Q: The target is a Bacteroidota RNA polymerase sigma-70 factor.

Target sequence: MTENFPDIPISGNDEQYNVAIGRICNQYRVKLYRMALKVVKSPQTAGDIVQNVFLKLWEYRTQLSAIHNIEAWLYRVTKNELIDFLRKTAADNKLKHKLWEAMHAATSDTEEQVDGKYCRLIIDQAVNLLPPQRKLIYTLNRDKGLNYQQIADKLAISKHTVKNHLSLALRSIQQFVSGSMGLILLYLFR

Starting minibinder: MDPFEILEALLKNLFDLIIFFIKYGDDMTEEQKRATMKELEDLYRAINKVLKYIIKQADKEDDDDD

The two are predicted to dock like this:
Amino acid sequence: MTENFPDIPISGNDEQYNVAIGRICNQYRVKLYRMALKVVKSPQTAGDIVQNVFLKLWEYRTQLSAIHNIEAWLYRVTKNELIDFLRKTAADNKLKHKLWEAMHAATSDTEEQVDGKYCRLIIDQAVNLLPPQRKLIYTLNRDKGLNYQQIADKLAISKHTVKNHLSLALRSIQQFVSGSMGLILLYLFR
Amino acid sequence: MDPFEILEALLKNLFDLIIFFIKYGDDMTEEQKRATMKELEDLYRAINKVLKYIIKQADKEDDDDD
Repeated sequence: MTENFPDIPISGNDEQYNVAIGRICNQYRVKLYRMALKVVKSPQTAGDIVQNVFLKLWEYRTQLSAIHNIEAWLYRVTKNELIDFLRKTAADNKLKHKLWEAMHAATSDTEEQVDGKYCRLIIDQAVNLLPPQRKLIYTLNRDKGLNYQQIADKLAISKHTVKNHLSLALRSIQQFVSGSMGLILLYLFR
Repeated sequence: MDPFEILEALLKNLFDLIIFFIKYGDDMTEEQKRATMKELEDLYRAINKVLKYIIKQADKEDDDDD
């Protein structure tokens, strides 16, 4: 069974709108890629998002003359693709529901905001997604204040292993926090 | 100052502003909405910068195993 890769086919023959799509792609691809990369933090995923945006432009090709602002159209479609990606892949469905529930609880509380509670919740949720040893190492560093050598001694592992686990933990926390906040902002300002 | 404390403070400010916008956004003028959107974007950028800084510091600590 033969499958074509998801390349956007651009006919170079005689269609005026296919030429316009090629020029639009060349003009905006880097800008959209940079936008997507800031949100998804993965070059491959950012590239896939931009490819999907231009695929949608190609699908809309017969209506190009109806687009009054192509830059705004491209950014809007890119934003929608980013929202879809974050929904599918950012946190598991349970964690996404917990974040959404926290926001709704805050909007339903007519007396007080739940200050600090939701900041801590999002960081704690990111930490809870870490593999057990990585979570332990992170907790020893952050909650108990142990430096890398003290953790290495306590767990009978190398200082290099401690550093690697902490670096990976922090990158996982960054991805979760940035993705979760990015999704909320994209929903709020569609 | 501990960069995690800075991160928590920025996250608190971002979350409080999001909640404020959810509760009162329908009563805002377009100018107020635009100013709020800019502040939210600035907070989001600051949070990402602090996270990047935290990761760089963790990668640099006891830079003896490179």

A: All structures and binding effects here come from computer modelling, not measurement.

Q: What does I22Q+L40V+D62Q do to the binder?

A: Predicted binding is weaker, and the mutant has no reliable placement. Originally, I22 touches target L188, and L40 meets target L185 and F189. Polar glutamine and smaller valine may cover this hydrophobic patch poorly, though neither is tested alone.

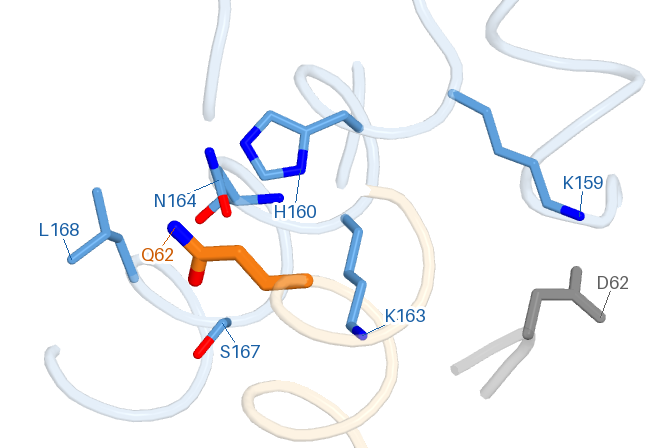
D62Q overlaid on the earlier pose near target K159 and K163, with the old side chain gray, the new one orange and target residues blue. Dashes in these pictures mark polar contacts in a single prediction; the text counts only contacts that most of the models share.

Q: And K12N+F15Y+E61F?

A: The modelled interaction gets weaker. In the template, the best design so far, F15 rests against target Y118, E61 meets target Y148, and K12 grazes target C119. The mutant's position is too uncertain to show which change matters.

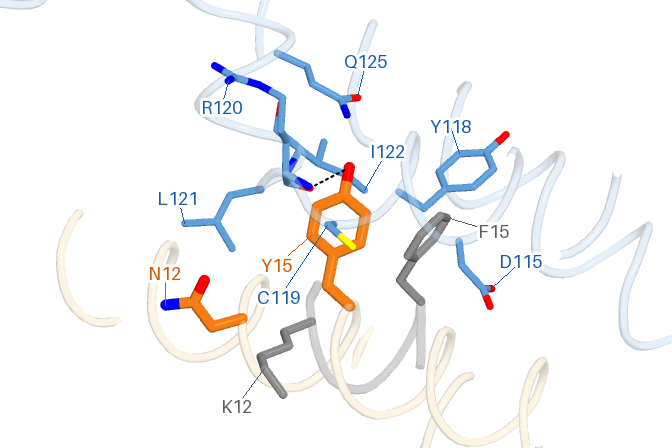
F15Y and K12N near target D115, Y118 and C119.

Q: What about L51F, in the second helix?

A: It is expected to enhance affinity greatly. Leucine contacts target Q174 and V177; phenylalanine keeps both and reaches I173, probably filling the hydrophobic space more fully. The binder also shifts, bringing its D16 and I19 against target V114 while its F4 leaves target Y138. This mutant becomes the template.

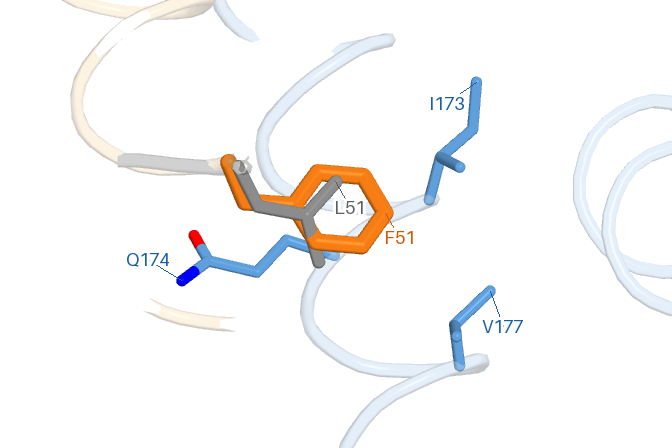
L51F beside target I173, Q174 and V177.

Q: How does F21L+M37L+F51W compare?

A: Predicted binding is much weaker, with no dependable pose. Tryptophan may be too bulky for the site F51 occupies. However, the mutant also alters M37, which touches target F189, and F21, which skims target L188, so the cause is unresolved.

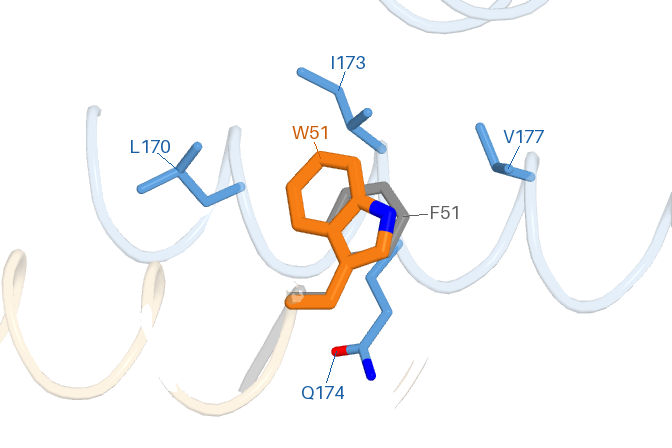
F51W overlaid on the template pose near target I173, Q174 and V177.

Q: What happens with A9L, in the first helix?

A: The modelled interaction gets weaker. Alanine touches target A90, whereas leucine finds no lasting partner, and the binder moves. The larger side chain may not fit this close approach.

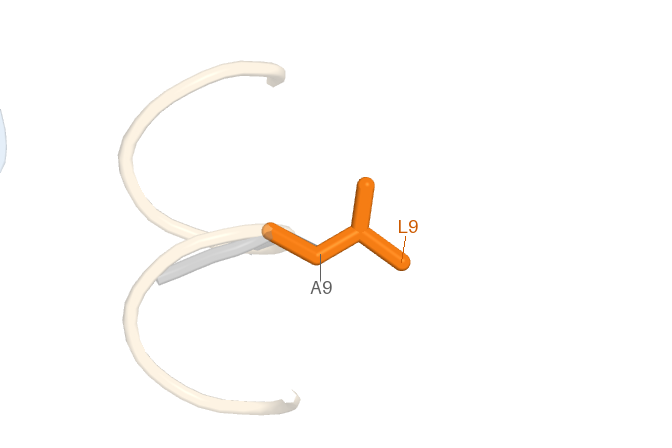
A9L, with no target residue near enough to be drawn.

Q: And L11F+F21Y+I55S?

A: This should greatly reduce predicted affinity, and no trustworthy pose emerges. Template L11 nestles among target C119, I123 and V177, while I55 lies against target L170, R171 and Q174. Crowding at the first site or lost packing at the second could be responsible.

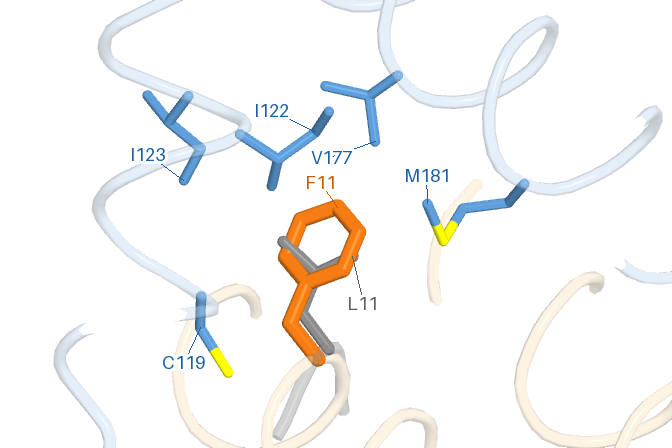
L11F overlaid on the template pose near target C119, I123 and V177.

Q: What does F15M+F51E+D62I do?

A: Predicted binding drops sharply, leaving the placement uncertain. The mutant removes the F15 ring from target C119, I122 and M181, puts a charge where F51 fills a hydrophobic site, and gives up D62's salt bridge to target K163. Each could contribute.

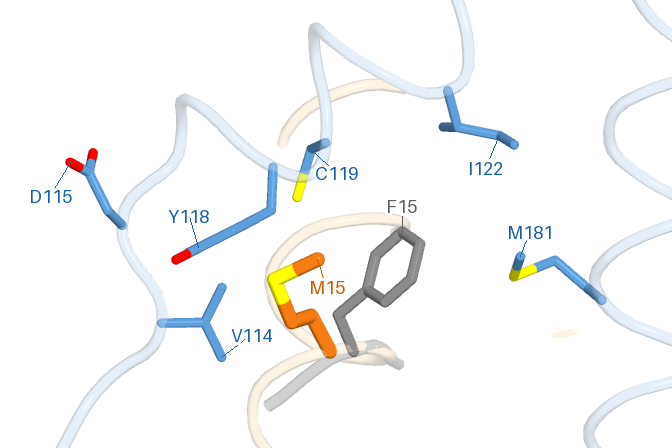
F15M overlaid on the template pose near target C119, I122 and M181.

Q: How about D27E+I54L+I55H?

A: The modelled interaction gets much weaker. Yet L54 still touches target L170, H55 keeps target L170 and R171 and hydrogen-bonds to Q174, and E27 gains a salt bridge to target K79. The binder shifts, losing contact with target V114 and G182. The new polar bonds apparently do not compensate for altered packing.

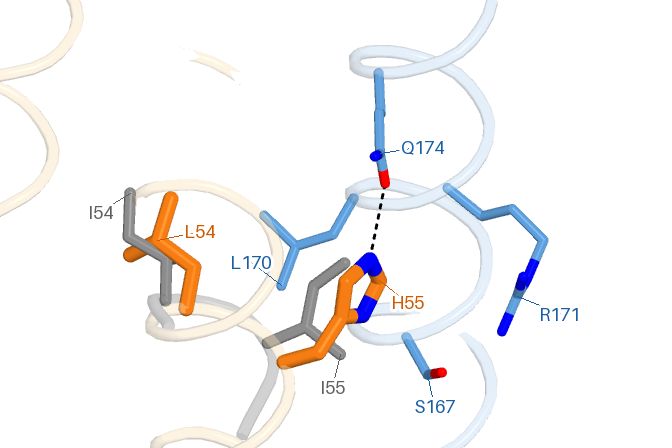
I55H and I54L beside target L170, R171 and Q174.

Q: And F20Q+Q32F+F51N?

A: A large reduction in affinity is expected, and the binder has no convincing placement. Template F20 contacts target K96, L99, W100 and M103, and Q32 also meets L99. Replacing both F20 and F51 with polar amides plausibly removes too much hydrophobic surface.

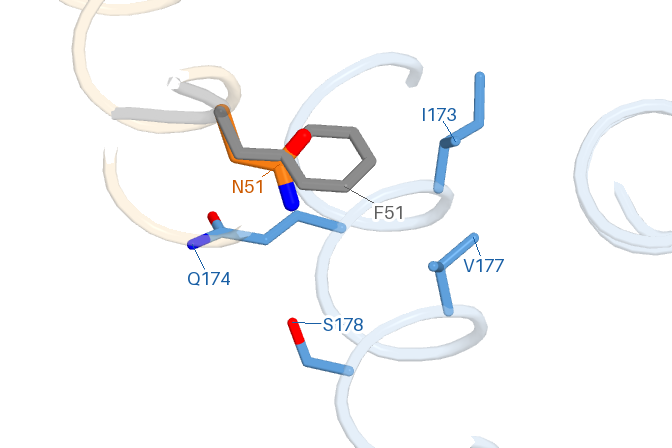
F51N overlaid on the template pose near target I173, Q174 and V177.

Q: What about D16S alone?

A: Predicted binding is about the same, so the template stays. Aspartate forms a salt bridge with target K96 and a hydrogen bond to the target's V114 backbone; serine keeps neither. Those bonds seem dispensable, although a new contact between binder K23 and target T107 may offset their loss.

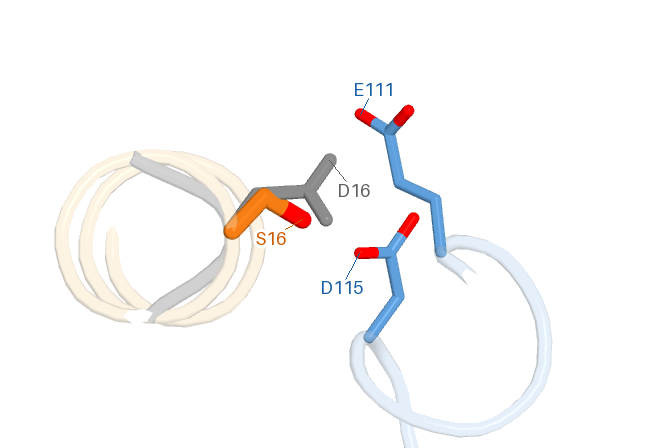
D16S near target E111 and D115.

Q: What does I18K do?

A: It makes the modelled interaction much weaker. Isoleucine touches target I184 and L188, but lysine retains only I184. As the binder shifts, its F15 leaves target M181 and its Y44 loses a hydrogen bond to the target's S178 backbone. A charge probably suits this greasy surface poorly.

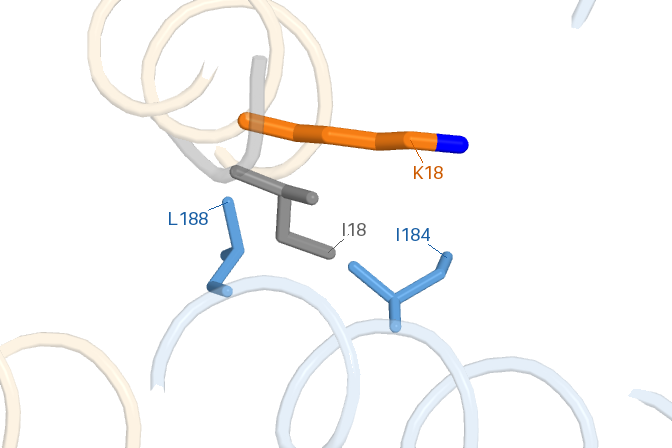
I18K beside target I184 and L188.

Q: And F4Y?

A: Predicted binding is much weaker. Both rings lie against target R142, so the local contacts do not explain it. The added hydroxyl accompanies a shift that costs the contacts with target V114 and the salt bridge from binder D62 to target K163.

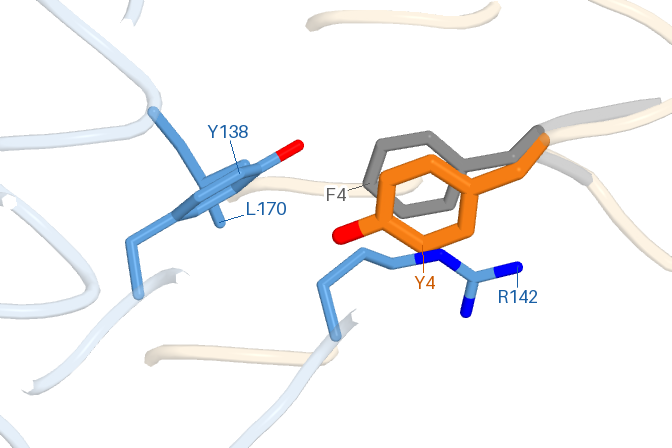
F4Y near target Y138, R142 and L170.

Q: How does L11I fare?

A: It is expected to reduce affinity. Isoleucine keeps target C119 and gains M181 but loses I123 and V177, while binder F15 slips off C119. Branching closer to the backbone seems to fit this site less well.

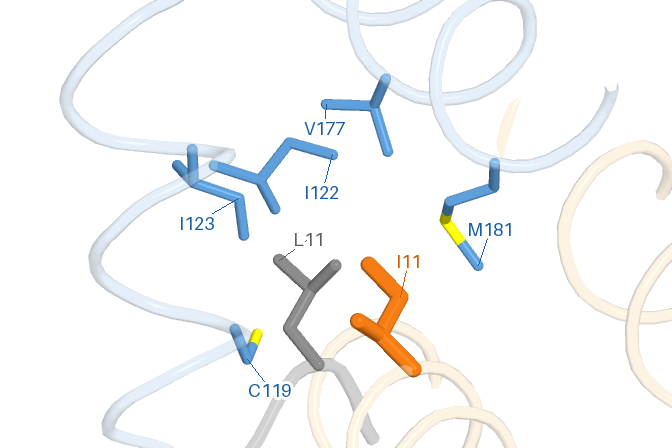
L11I among target C119, I123, V177 and M181.

Q: What about D2F, in the N-terminal loop?

A: The modelled interaction is essentially unchanged, and the substitution is not kept. A salt bridge to target R142 gives way to packing against target K79 and L82. The exchange may be even, or this end may contribute little.

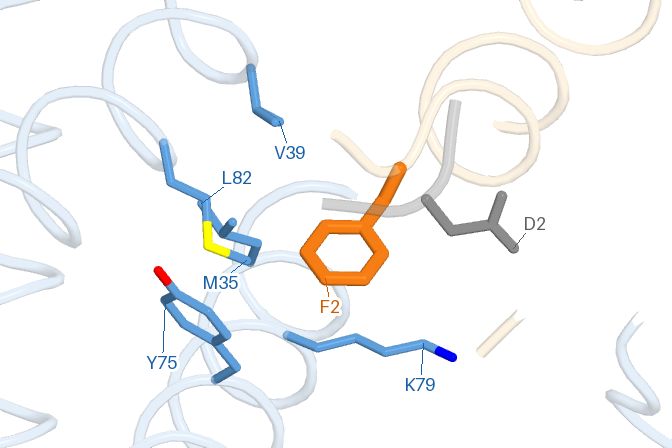
D2F near target K79 and L82.

Q: And K12R+L17D+A58G?

A: Predicted binding gets much weaker. R12 only brushes target C119, which K12 contacts firmly, and D17 loses leucine's contact with target K96. G58 lacks A58's backbone hydrogen bond to target Y148. Glycine may also loosen the helix, but the effects cannot be separated.

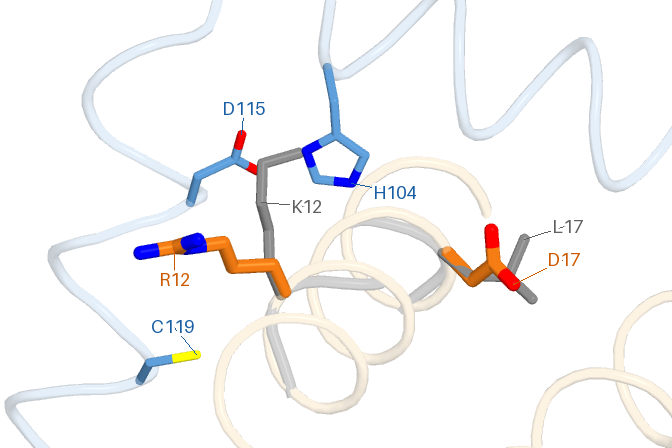
K12R and L17D near target H104, D115 and C119.

Q: What happens with F4W+M37Q+L40M?

A: The modelled interaction gets stronger. W4 touches target Y138 and L170 as well as R142, M40 adds target L188 to L185 and F189, and Q37 keeps target F189. Broader packing at both ends plausibly outweighs losing binder D2's salt bridge, though no substitution can be credited individually. This becomes the template.

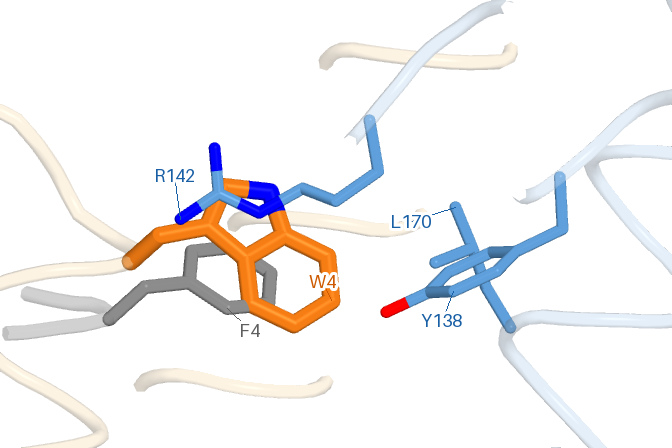
F4W beside target Y138, R142 and L170.

Q: And F15W+D59E+D65Q?

A: Predicted binding hardly changes, so the template stays. W15 keeps target Y118 but loses C119, I122 and M181, while binder L11 gains target V177. E59 preserves the bonds to target S167 and R171, though not to K163. Q65, like D65, only skirts target K159.

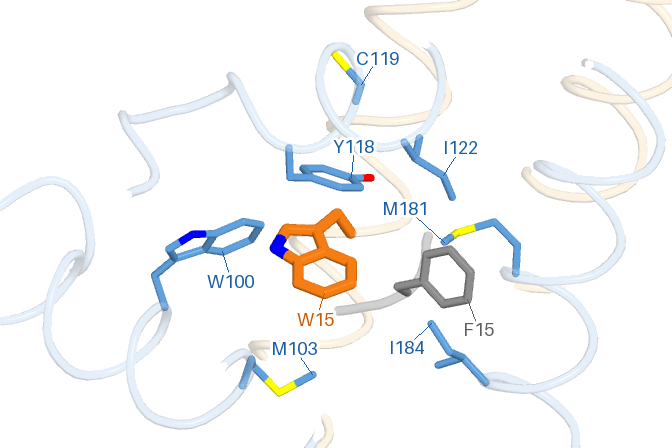
F15W near target Y118, C119, I122 and M181.

Q: Which design is best overall?

A: The one carrying F4W+M37Q+L40M+L51F, with a confidently modelled interface and much stronger predicted binding than the start.

Final sequence: MDPWEILEALLKNLFDLIIFFIKYGDDMTEEQKRATQKEMEDLYRAINKVFKYIIKQADKEDDDDD

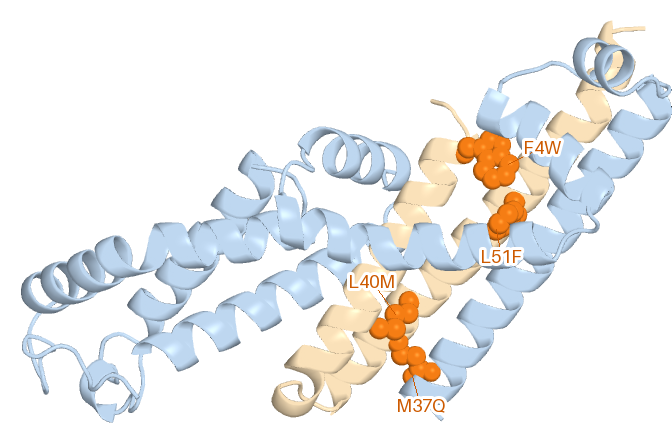
The final complex, with the target pale blue, the binder pale orange and side chains that differ from the start as orange spheres.

Q: What does this target want from a binder?

A: The predictions favor broad hydrophobic packing from both helices. The clearest gain is phenylalanine at binder position 51, against target I173, Q174 and V177; tryptophan, glutamate and asparagine there appear only in much poorer combinations. Single substitutions also favor leucine over isoleucine at 11 and isoleucine over lysine at 18. Binder W4 against target Y138, R142 and L170, and M40 against target L185, L188 and F189, are supported only together with Q37.

The best model also sets binder F15 and Y44 against target M181, and I54 and I55 against target L170. Binder Y44 and N48 hydrogen-bond to target S178, while acidic D59, D62 and D63 pair with target R171 or K163, although their individual worth is untested. The bonds from binder positions 2 and 16 look replaceable. The predictions argue against charge on the hydrophobic face, tyrosine at 4, leucine at 9, and trading close packing for extra polar bonds.